# Nanobody swaps against a DUF6898 protein

A surface that mixes opposite charges with hydrophobic patches poses an awkward chemical problem. A side chain that attracts one residue may repel its neighbor, and any polar group buried on binding needs a partner to replace the water it loses. Our target, a DUF6898 domain-containing protein from Rhodospirillaceae, presents such a site, with glutamates, arginines and aliphatic residues spread over strands and a loop.

Target sequence: MGTHQGNRPMTAKSSMPSRPREVLYEIRQSGAYMRVAAIDAETGIEAVMVGPASASLTTLQHNAARKLAFILSRNETPGR

Starting nanobody sequence: EVQLVESGGGLVQPGGSLRLSCAASGYTVSTYRNGWYRQAPGKGREFVAAIIVDGTTYYADSVKGRFTISRDNSKNTVYLQMNSLRAEDTAVYYCAAVERGISGWKYWGQGTQVTVSS

In silico complex, binder last:
């Protein structure tokens, strides 16, 4: 299952220190599986991890956030 | 066709309250992610609050304890209750929405001005 790429570059460096990005989590259990979306608050861009419903929610959230961070870092490359 | 229309903005004194409404059409608010953003003159758009499909709410640190996001499915409307308003809350406020499973905010309202001034 693929994830979408996109979003804006970091723009705060000219006037203020960068702030940590806020991440929202959306959890949906469907039968035996749990779908965890990590969502960047600024852009709404999401990354998704799916695991068994018995899996550690904290682990799925962490992995979804890591995937999100990777997606956002690729989207900050200028000139592309 | 999806449309979002904000209302409830205005001029208010510091310490006052306003409730913004985001009337949605073309979708059911409980099946979408909904958020509020604001943009002050000369600044970038910043996150204020979100309510995701399961009803969990999130807030920017600058508004926690003062603002509450909610939704009313019978009126297909998302609200932002703003209490204890400060001058730094002055901005155009926008509502945003997207279906779950879609990456990125997809639909935006036109904005409603909030001005906090003595």
């Amino acid at each position: 299952m693929g994830t979408h790429q996109g979003n804006r570059p970091m723009t705060a460096k000219s006037s203020m220190p960068s702030r940590p990005r806020e991440v929202l989590y959306e959890i949906r259990q469907s039968g035996a599986y749990m779908r965890v979306a990590a969502i960047d608050a600024e852009t709404g861009i999401e990354a998704v991890m799916v695991g068994p419903a018995s899996a550690s929610l904290t682990t799925l959230q962490h992995n979804a956030a890591r995937k999100l961070a990777f997606i956002l870092s690729r989207n900050e490359t200028p000139g592309r | 066709e999806v449309q979002l229309v904000e209302s409830g903005g205005g001029l208010v004194q510091p310490g006052g309250s306003l409730r913004l409404s985001c009337a949605a059409s073309g979708y059911t608010v409980s099946t979408y992610r909904n958020g509020w953003y604001r943009q002050a003159p000369g600044k970038g758009r910043e996150f204020v609050a979100a309510i995701i499909v399961d009803g969990t709410t999130y807030y920017a640190d600058s508004v926690k304890g003062r603002f509450t996001i909610s939704r009313d499915n019978s009126k297909n409307t998302v609200y932002l209750q703003m209490n204890s308003l400060r001058a730094e809350d002055t901005a155009v406020y926008y509502c945003a929405a997207v279906e779950r499973g879609i990456s990125g905010w997809k639909y935006w309202g036109q904005g409603t001005q909030v001005t906090v001034s003595s």

All structures and outcomes here are computed, with predicted complexes scored at their interface, and none is measured. Numbering runs sequentially along each chain, without an antibody scheme. Each trial makes two swaps in the nanobody and is compared with the parent, the best design up to that point.

## Trial 1: R33F and Y58K

The binder's R33, in CDR1, forms salt bridges with target E26 and E46 and packs against E26 and I39, although it lies near the target's positive R35. In CDR2, Y58 rests on target L24 and hydrogen-bonds to the backbone of Y25.

With R33F and Y58K, the design is far inferior by the score, and no reliable pose emerges. Phenylalanine cannot form salt bridges and lysine lacks a ring, so either loss could be responsible.

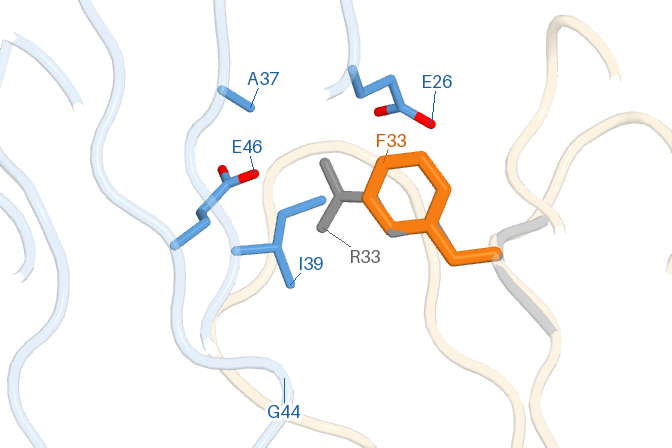
R33F, overlaid on the parent's pose near target E26, I39 and E46, with the old side chain gray, the new one orange and target residues blue. In every panel, a dashed line is a polar contact in that particular model; only those that persist from model to model count as bonds in the text.

## Trial 2: Y59I and R100Q

Y59I replaces a CDR2 residue that only grazes target E22. R100Q replaces a CDR3 arginine that presses against the like-charged target R28.

The score is essentially unchanged. Q100 packs against and hydrogen-bonds to target E26 and R28, while I59 makes no lasting contact. Trading repulsion for hydrogen bonds looks attractive, but brings no net gain in this pair.

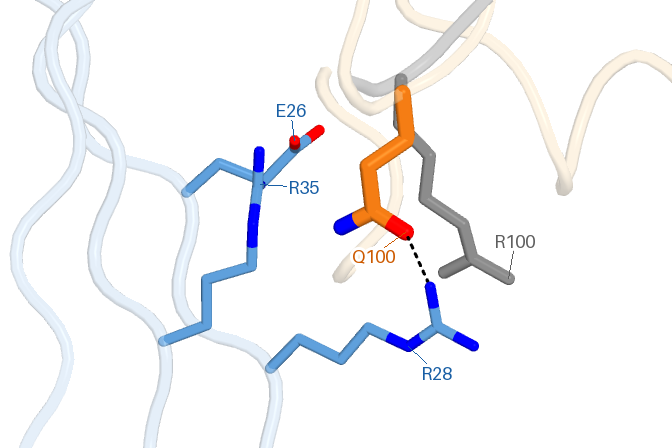
R100Q with target E26, R28 and R35.

## Trial 3: R33K and G101P

R33K keeps the positive charge that pairs with target E26 and E46. G101P changes a CDR3 glycine in marginal contact with target R35 and E46.

By the score this variant is far inferior, and it cannot be placed on the target with confidence. Lysine is shorter than arginine and offers fewer hydrogen bonds, while proline restricts the backbone and removes its NH. Both are plausible costs.

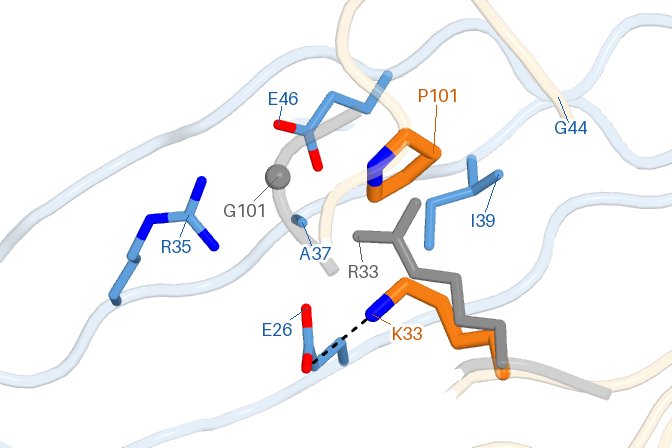
R33K and G101P with target E26, R35, I39 and E46.

## Trial 4: Y59H and G104T

Y59H alters the slight contact with target E22. G104T adds a branched side chain in CDR3, where the glycine backbone hydrogen-bonds to that of target G44.

The result is far inferior by the score, with no dependable pose. Since position 59 accepts isoleucine in trial 2, suspicion falls on T104, which may crowd a close approach between backbones.

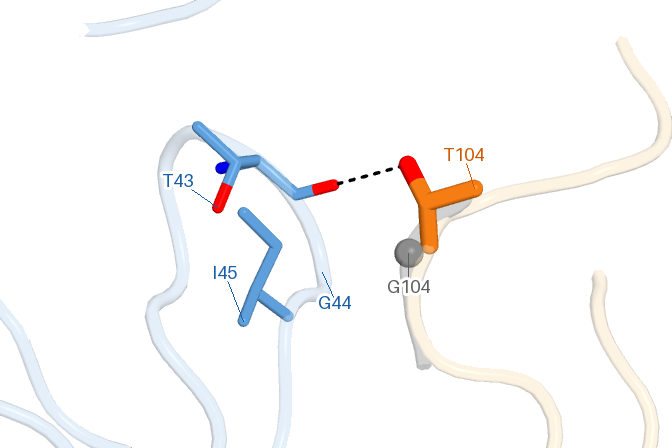
G104T beside target T43, G44 and I45.

## Trial 5: I52L and D54N

Both swaps lie in CDR2. The binder's I52 packs against target E26, and D54 just brushes target I27.

This pair is superior by the score and becomes the parent. L52 reaches target L24 and I39 as well as E26, and N54 hydrogen-bonds to the backbone of I27. The binder's R33 stops packing on E26 but keeps its salt bridges. Leucine branches farther from the backbone and probably fits the hydrophobic patch better, while asparagine supplies a donor and removes a negative charge near E26. The credit cannot be divided between them.

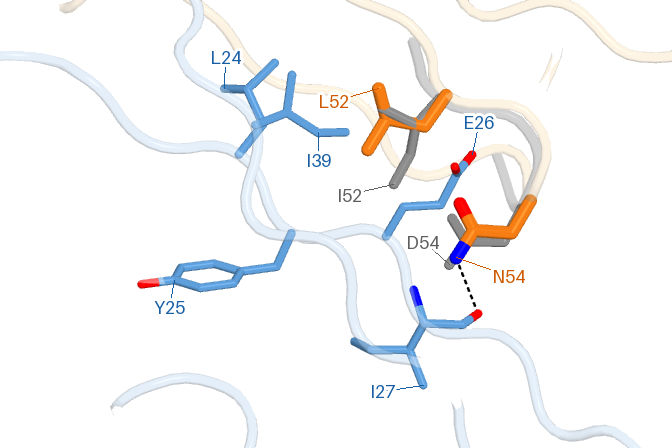
I52L and D54N with target L24, E26, I27 and I39.

## Trial 6: T31D and Y59S

T31D changes a CDR1 residue with no persistent target contact, and Y59S shrinks the side chain that skims target E22.

The design scores about level with the parent, which stays. Neither position gains a contact, suggesting that both are peripheral. Elsewhere, N54 now packs on target E26, and the binder's W105 loses its hydrogen bond to the backbone of target A41.

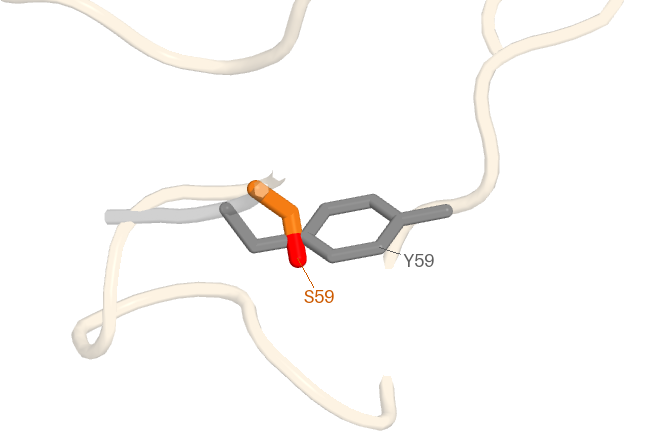
Y59S, with no target residue near enough to be drawn.

## Trial 7: Y58E and Y59F

Y58E replaces the ring that covers target L24 and bonds to the Y25 backbone. Y59F removes a hydroxyl from the residue at the fringe of target E22.

The score marks this design as far inferior, and its pose is uncertain. Given the tolerance of position 59, E58 is the likelier cause, since a carboxylate is a poor partner for leucine.

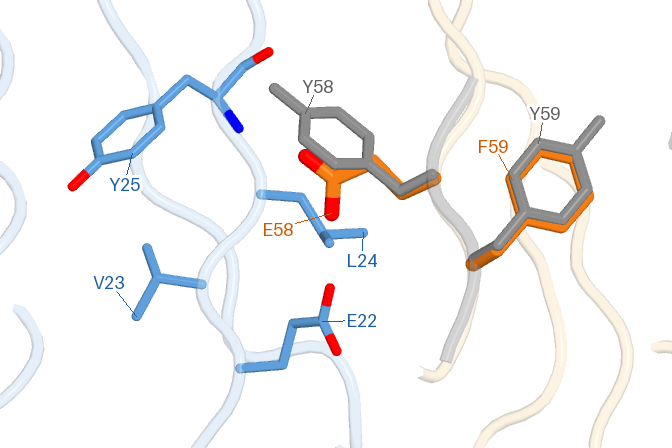
Y58E and Y59F, overlaid on the parent's pose near target E22, L24 and Y25.

## Trial 8: L52T and N54S

These swaps shorten L52, which spans target L24, E26 and I39, and N54, which bonds to the backbone of target I27.

The variant proves far inferior by the score. T52 packs only on E26, and S54 hardly reaches the target. The binder's A50 settles onto target L24 and R33 moves clear of target R35, but these changes do not compensate. The smaller side chains probably lack the necessary reach.

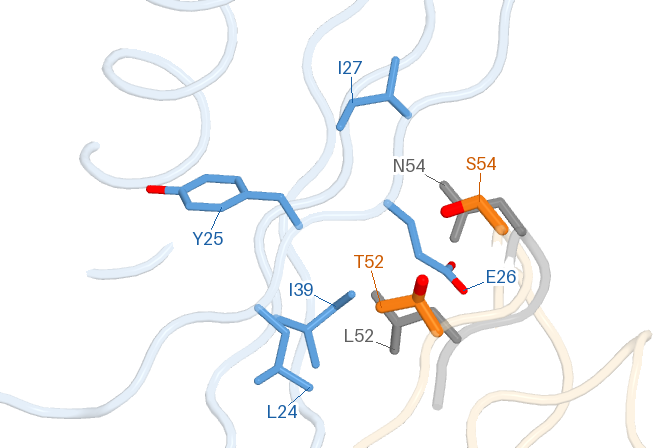
L52T and N54S with target L24, E26, I27 and I39.

## Trial 9: L52R and I102R

L52R puts a charge in place of the leucine lying on target L24, E26 and I39. I102R does the same in CDR3, where isoleucine lightly touches target E46.

By the score the pair is far inferior, and the prediction finds no convincing pose. Nearby glutamates might seem to invite arginine, but R52 would probably have to fit a bulky charge against hydrophobic residues. R102 may also contribute.

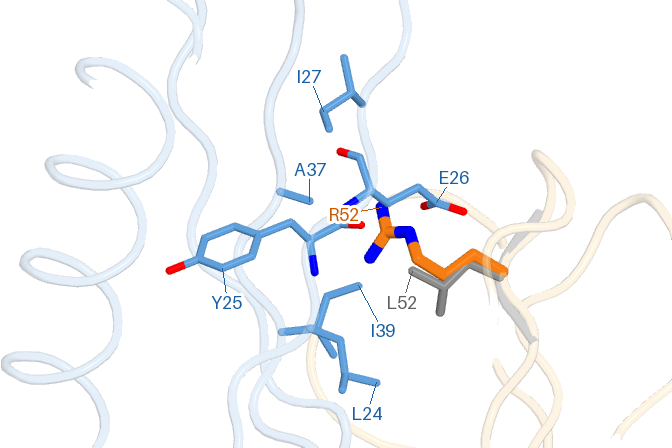
L52R, overlaid on the parent's pose near target L24, E26 and I39.

## Trial 10: Y58L and G104K

Y58L keeps a hydrophobic group at the contact with target L24 but removes the hydroxyl available to the Y25 backbone. G104K adds a long side chain at the backbone contact with target G44.

This design is far inferior by the score and has no trustworthy pose. A lost hydrogen bond at 58, crowding at 104, or both could explain it.

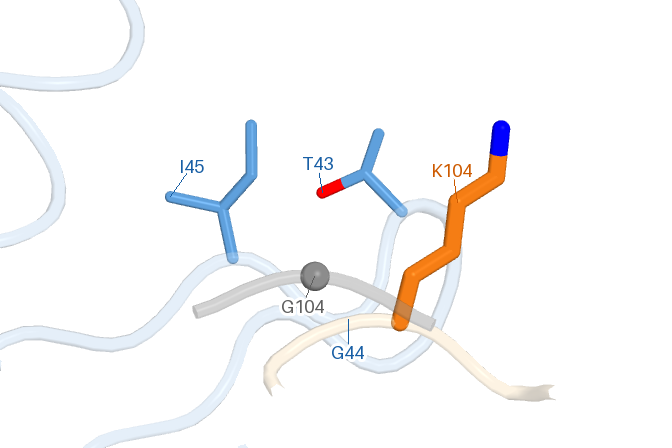
G104K beside target T43, G44 and I45.

## Trial 11: A50L and Y58H

A50L enlarges a CDR2 residue that scarcely meets target L24. Y58H puts a smaller ring where tyrosine contacts target L24 and Y25.

The outcome is far inferior by the score. L50 packs on target L24 and A41, and H58 still rests on L24. However, three hydrogen bonds to the target backbone disappear: from position 58 to Y25, N54 to I27 and W105 to A41. The added packing may come at the expense of alignment.

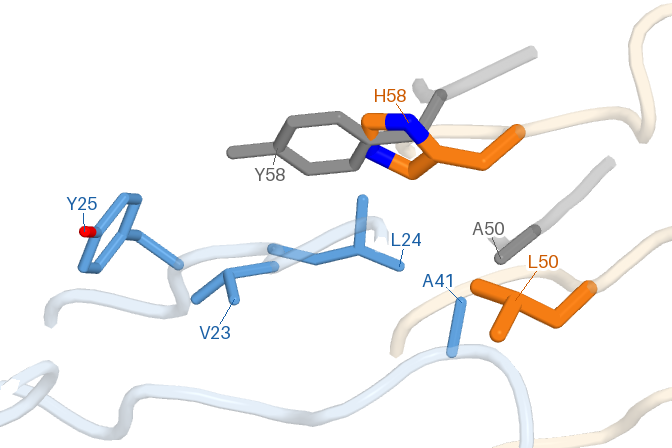
Y58H and A50L with target L24, Y25 and A41.

## Trial 12: Y59S and S103D

Y59S again trims the residue beside target E22. S103D replaces a CDR3 serine that hydrogen-bonds to the backbone of target E46.

The design is superior by the score, and both swaps pass into the new parent. S59 remains peripheral and D103 only grazes target I45, so their own contacts do not explain the gain. Around them, G101 forms a backbone hydrogen bond with target E46, N54 packs on target E26, and R100 escapes the charge of target R28. L52 gives up its packing on target L24, and V53 on E26.

Because Y59S brings no gain in trial 6, D103 may be acting by reshaping CDR3, though it is never tested alone.

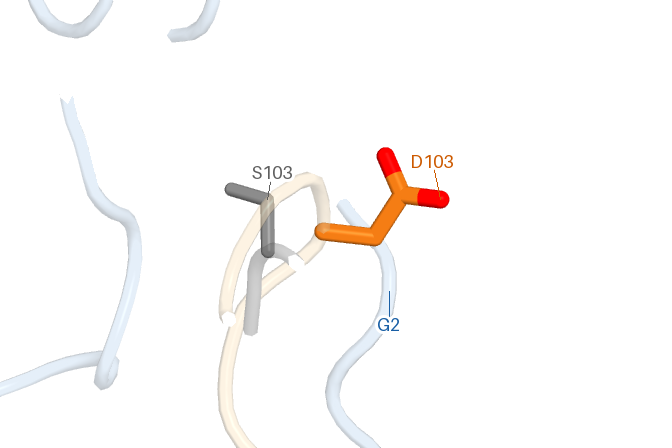
S103D near target G2, with the earlier binder overlaid on the new pose.

## Trial 13: V53F and N54W

In CDR2, V53 and N54 both hydrogen-bond through their backbones to target E26. N54 also packs on E26 and bonds to the I27 backbone.

With V53F and N54W, the design is inferior by the score. The pose shifts, with F53 keeping its bond and packing on E26, and W54 lying against target E26 and R28. The hydrogen bonds at 54 are gone, and aromatic bulk seems an inadequate substitute.

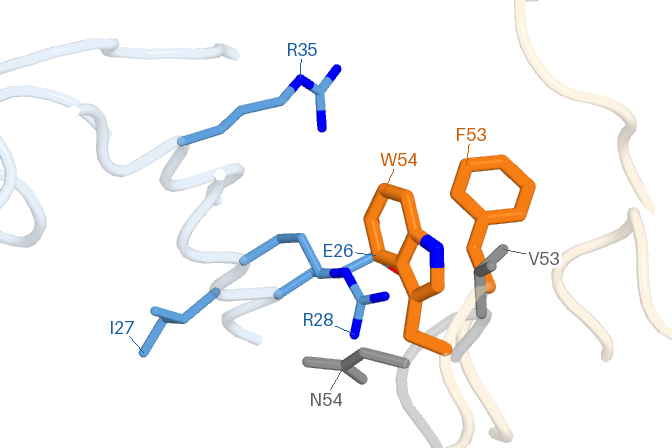
N54W and V53F with target E26, I27 and R28.

## Trial 14: R100Q and G101N

In this parent, R100 only brushes target E46, while G101 pairs with the backbone of that residue.

Together, R100Q and G101N are far inferior by the score. Q100 again hydrogen-bonds to target E26 and R28, but N101 loses the backbone bond. Since R100Q is tolerated in trial 2, albeit in another parent, the lost glycine is the stronger suspect.

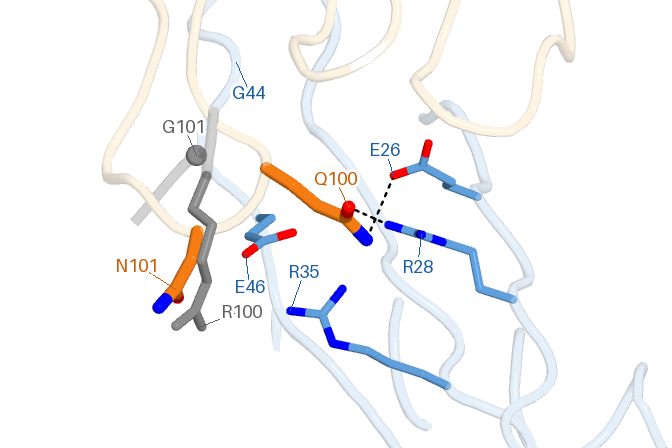
R100Q and G101N with target E26, R28 and E46.

## Trial 15: R33L and D103N

R33L replaces the arginine that bridges target E26 and E46 and packs on I39. D103N neutralizes a residue in slight contact with target I45.

The score ranks the variant far inferior. L33 retains the I39 packing, and N103 skims target I45 and E46. The two missing salt bridges are the most evident cost.

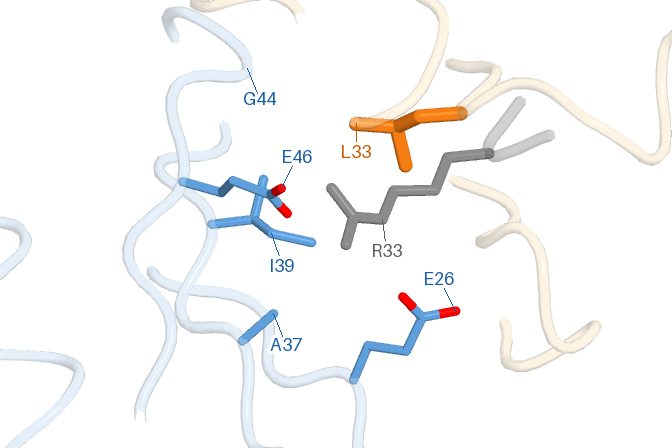
R33L with target E26, I39 and E46.

## Trial 16: V53Y and G104S

V53Y enlarges a residue whose backbone bonds to target E26. G104S replaces a glycine that now lies loosely against target T43, G44 and I45.

This combination is far inferior by the score. Y53 keeps its bond and packs on E26, while S104 packs on I45. The backbone bond to target E46 passes from G101 to D103, and like charges draw together: binder D61 with target E22, and binder R100 with target R28. Even a small side chain at 104 may displace the loop, though Y53 could share the blame.

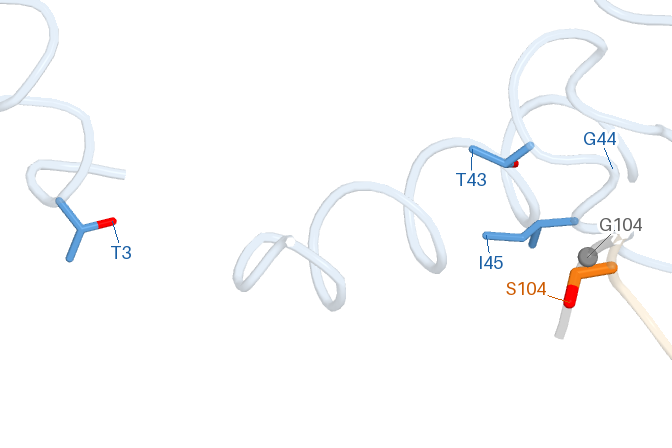
G104S with target T43, G44 and I45.

## Trial 17: Y58N and D103E

Y58N removes the ring that contacts target L24 and Y25, and D103E lengthens the acid near target I45.

By the score, the pair is inferior. N58 still packs on L24 but misses the Y25 backbone, and E103 remains marginal. Asparagine can donate a hydrogen bond, but is probably too short to make this one.

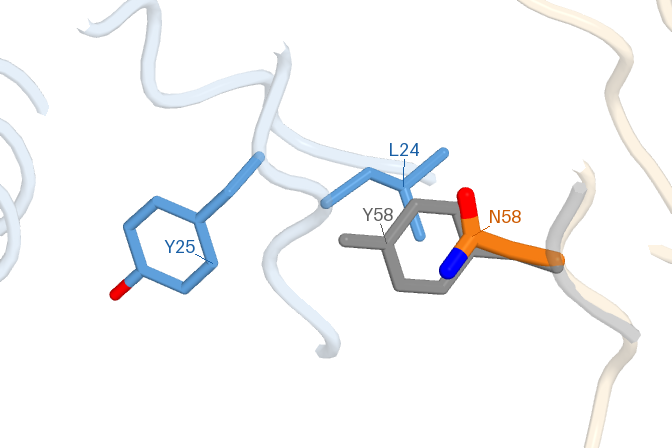
Y58N with target L24 and Y25.

## Trial 18: Y58E and G101S

These swaps alter two residues that bond to the target backbone, Y58 at target Y25 and G101 at target E46.

The design comes out far inferior by the score, and both bonds are lost. E58 packs on target L24, as L52 does once more, but E58 and the binder's D61 both lie near the negative target E22. Repulsion probably compounds the missing bonds.

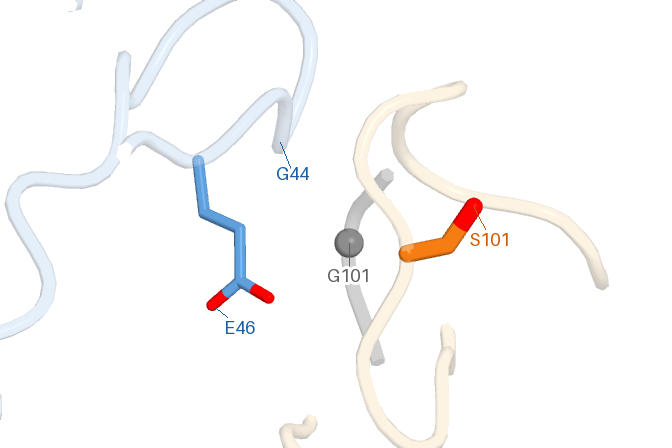
G101S with target G44 and E46.

## Trial 19: R33K and G101S

R33K shortens the side chain that bridges target E26 and E46, and G101S replaces the glycine paired with the E46 backbone.

The variant is far inferior by the score. In a shifted pose, S101 keeps the backbone bond, adds one to target G44 and packs on I45 and E46. K33 retains target I39 and the E46 salt bridge but loses E26. Charge alone seems insufficient at 33, although S101 may also drive the shift.

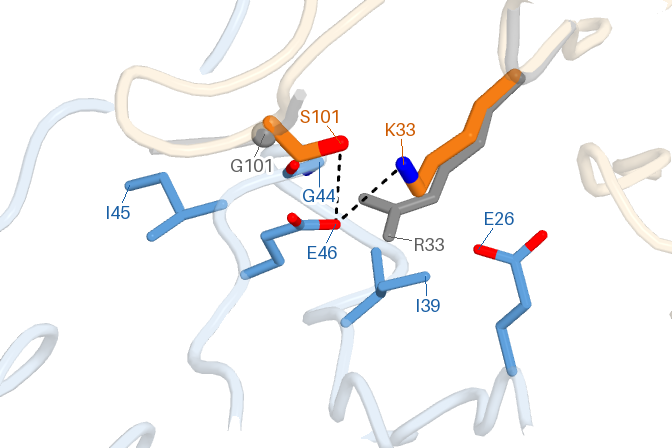
R33K and G101S near target E26, G44 and E46, with the parent overlaid on the new pose.

## What this target wants from a binder

The best design comes from trial 12 and carries I52L, D54N, Y59S and S103D. It is far superior to the start by the score, and its interface is predicted with confidence.

Final sequence: EVQLVESGGGLVQPGGSLRLSCAASGYTVSTYRNGWYRQAPGKGREFVAAILVNGTTYSADSVKGRFTISRDNSKNTVYLQMNSLRAEDTAVYYCAAVERGIDGWKYWGQGTQVTVSS

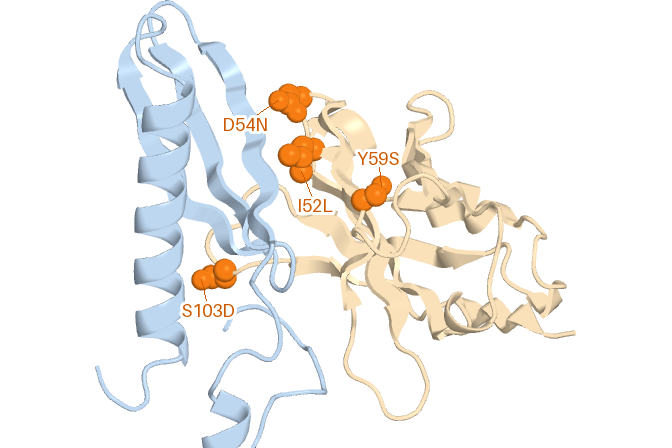
The final complex, with the target pale blue, the binder pale orange and side chains that differ from the start shown as orange spheres.

Because the swaps come in pairs, each positional preference is an inference. The predictions favor arginine at binder position 33, able to reach both target E26 and E46. In CDR2 they favor leucine at 52 against target E26 and I39, asparagine at 54 for the I27 backbone, and tyrosine at 58 to cover L24 while bonding to Y25.

In CDR3 they favor glycines at 101 and 104, probably to let the loop lie close to the target backbone, and aspartate at 103, perhaps for loop shape. Binder Y37, F47 and W105, never varied here, complete the modelled interface around target E22, L24, A41, T43 and G44. Positions 31 and 59 appear permissive.

The changes to avoid, on these predictions, are side chains at 101 or 104, aromatic bulk at 53 and 54, a short or charged residue at 52, and any replacement of R33 or Y58. Extra contacts seldom appear to make up for losing a salt bridge or a hydrogen bond to the target's backbone.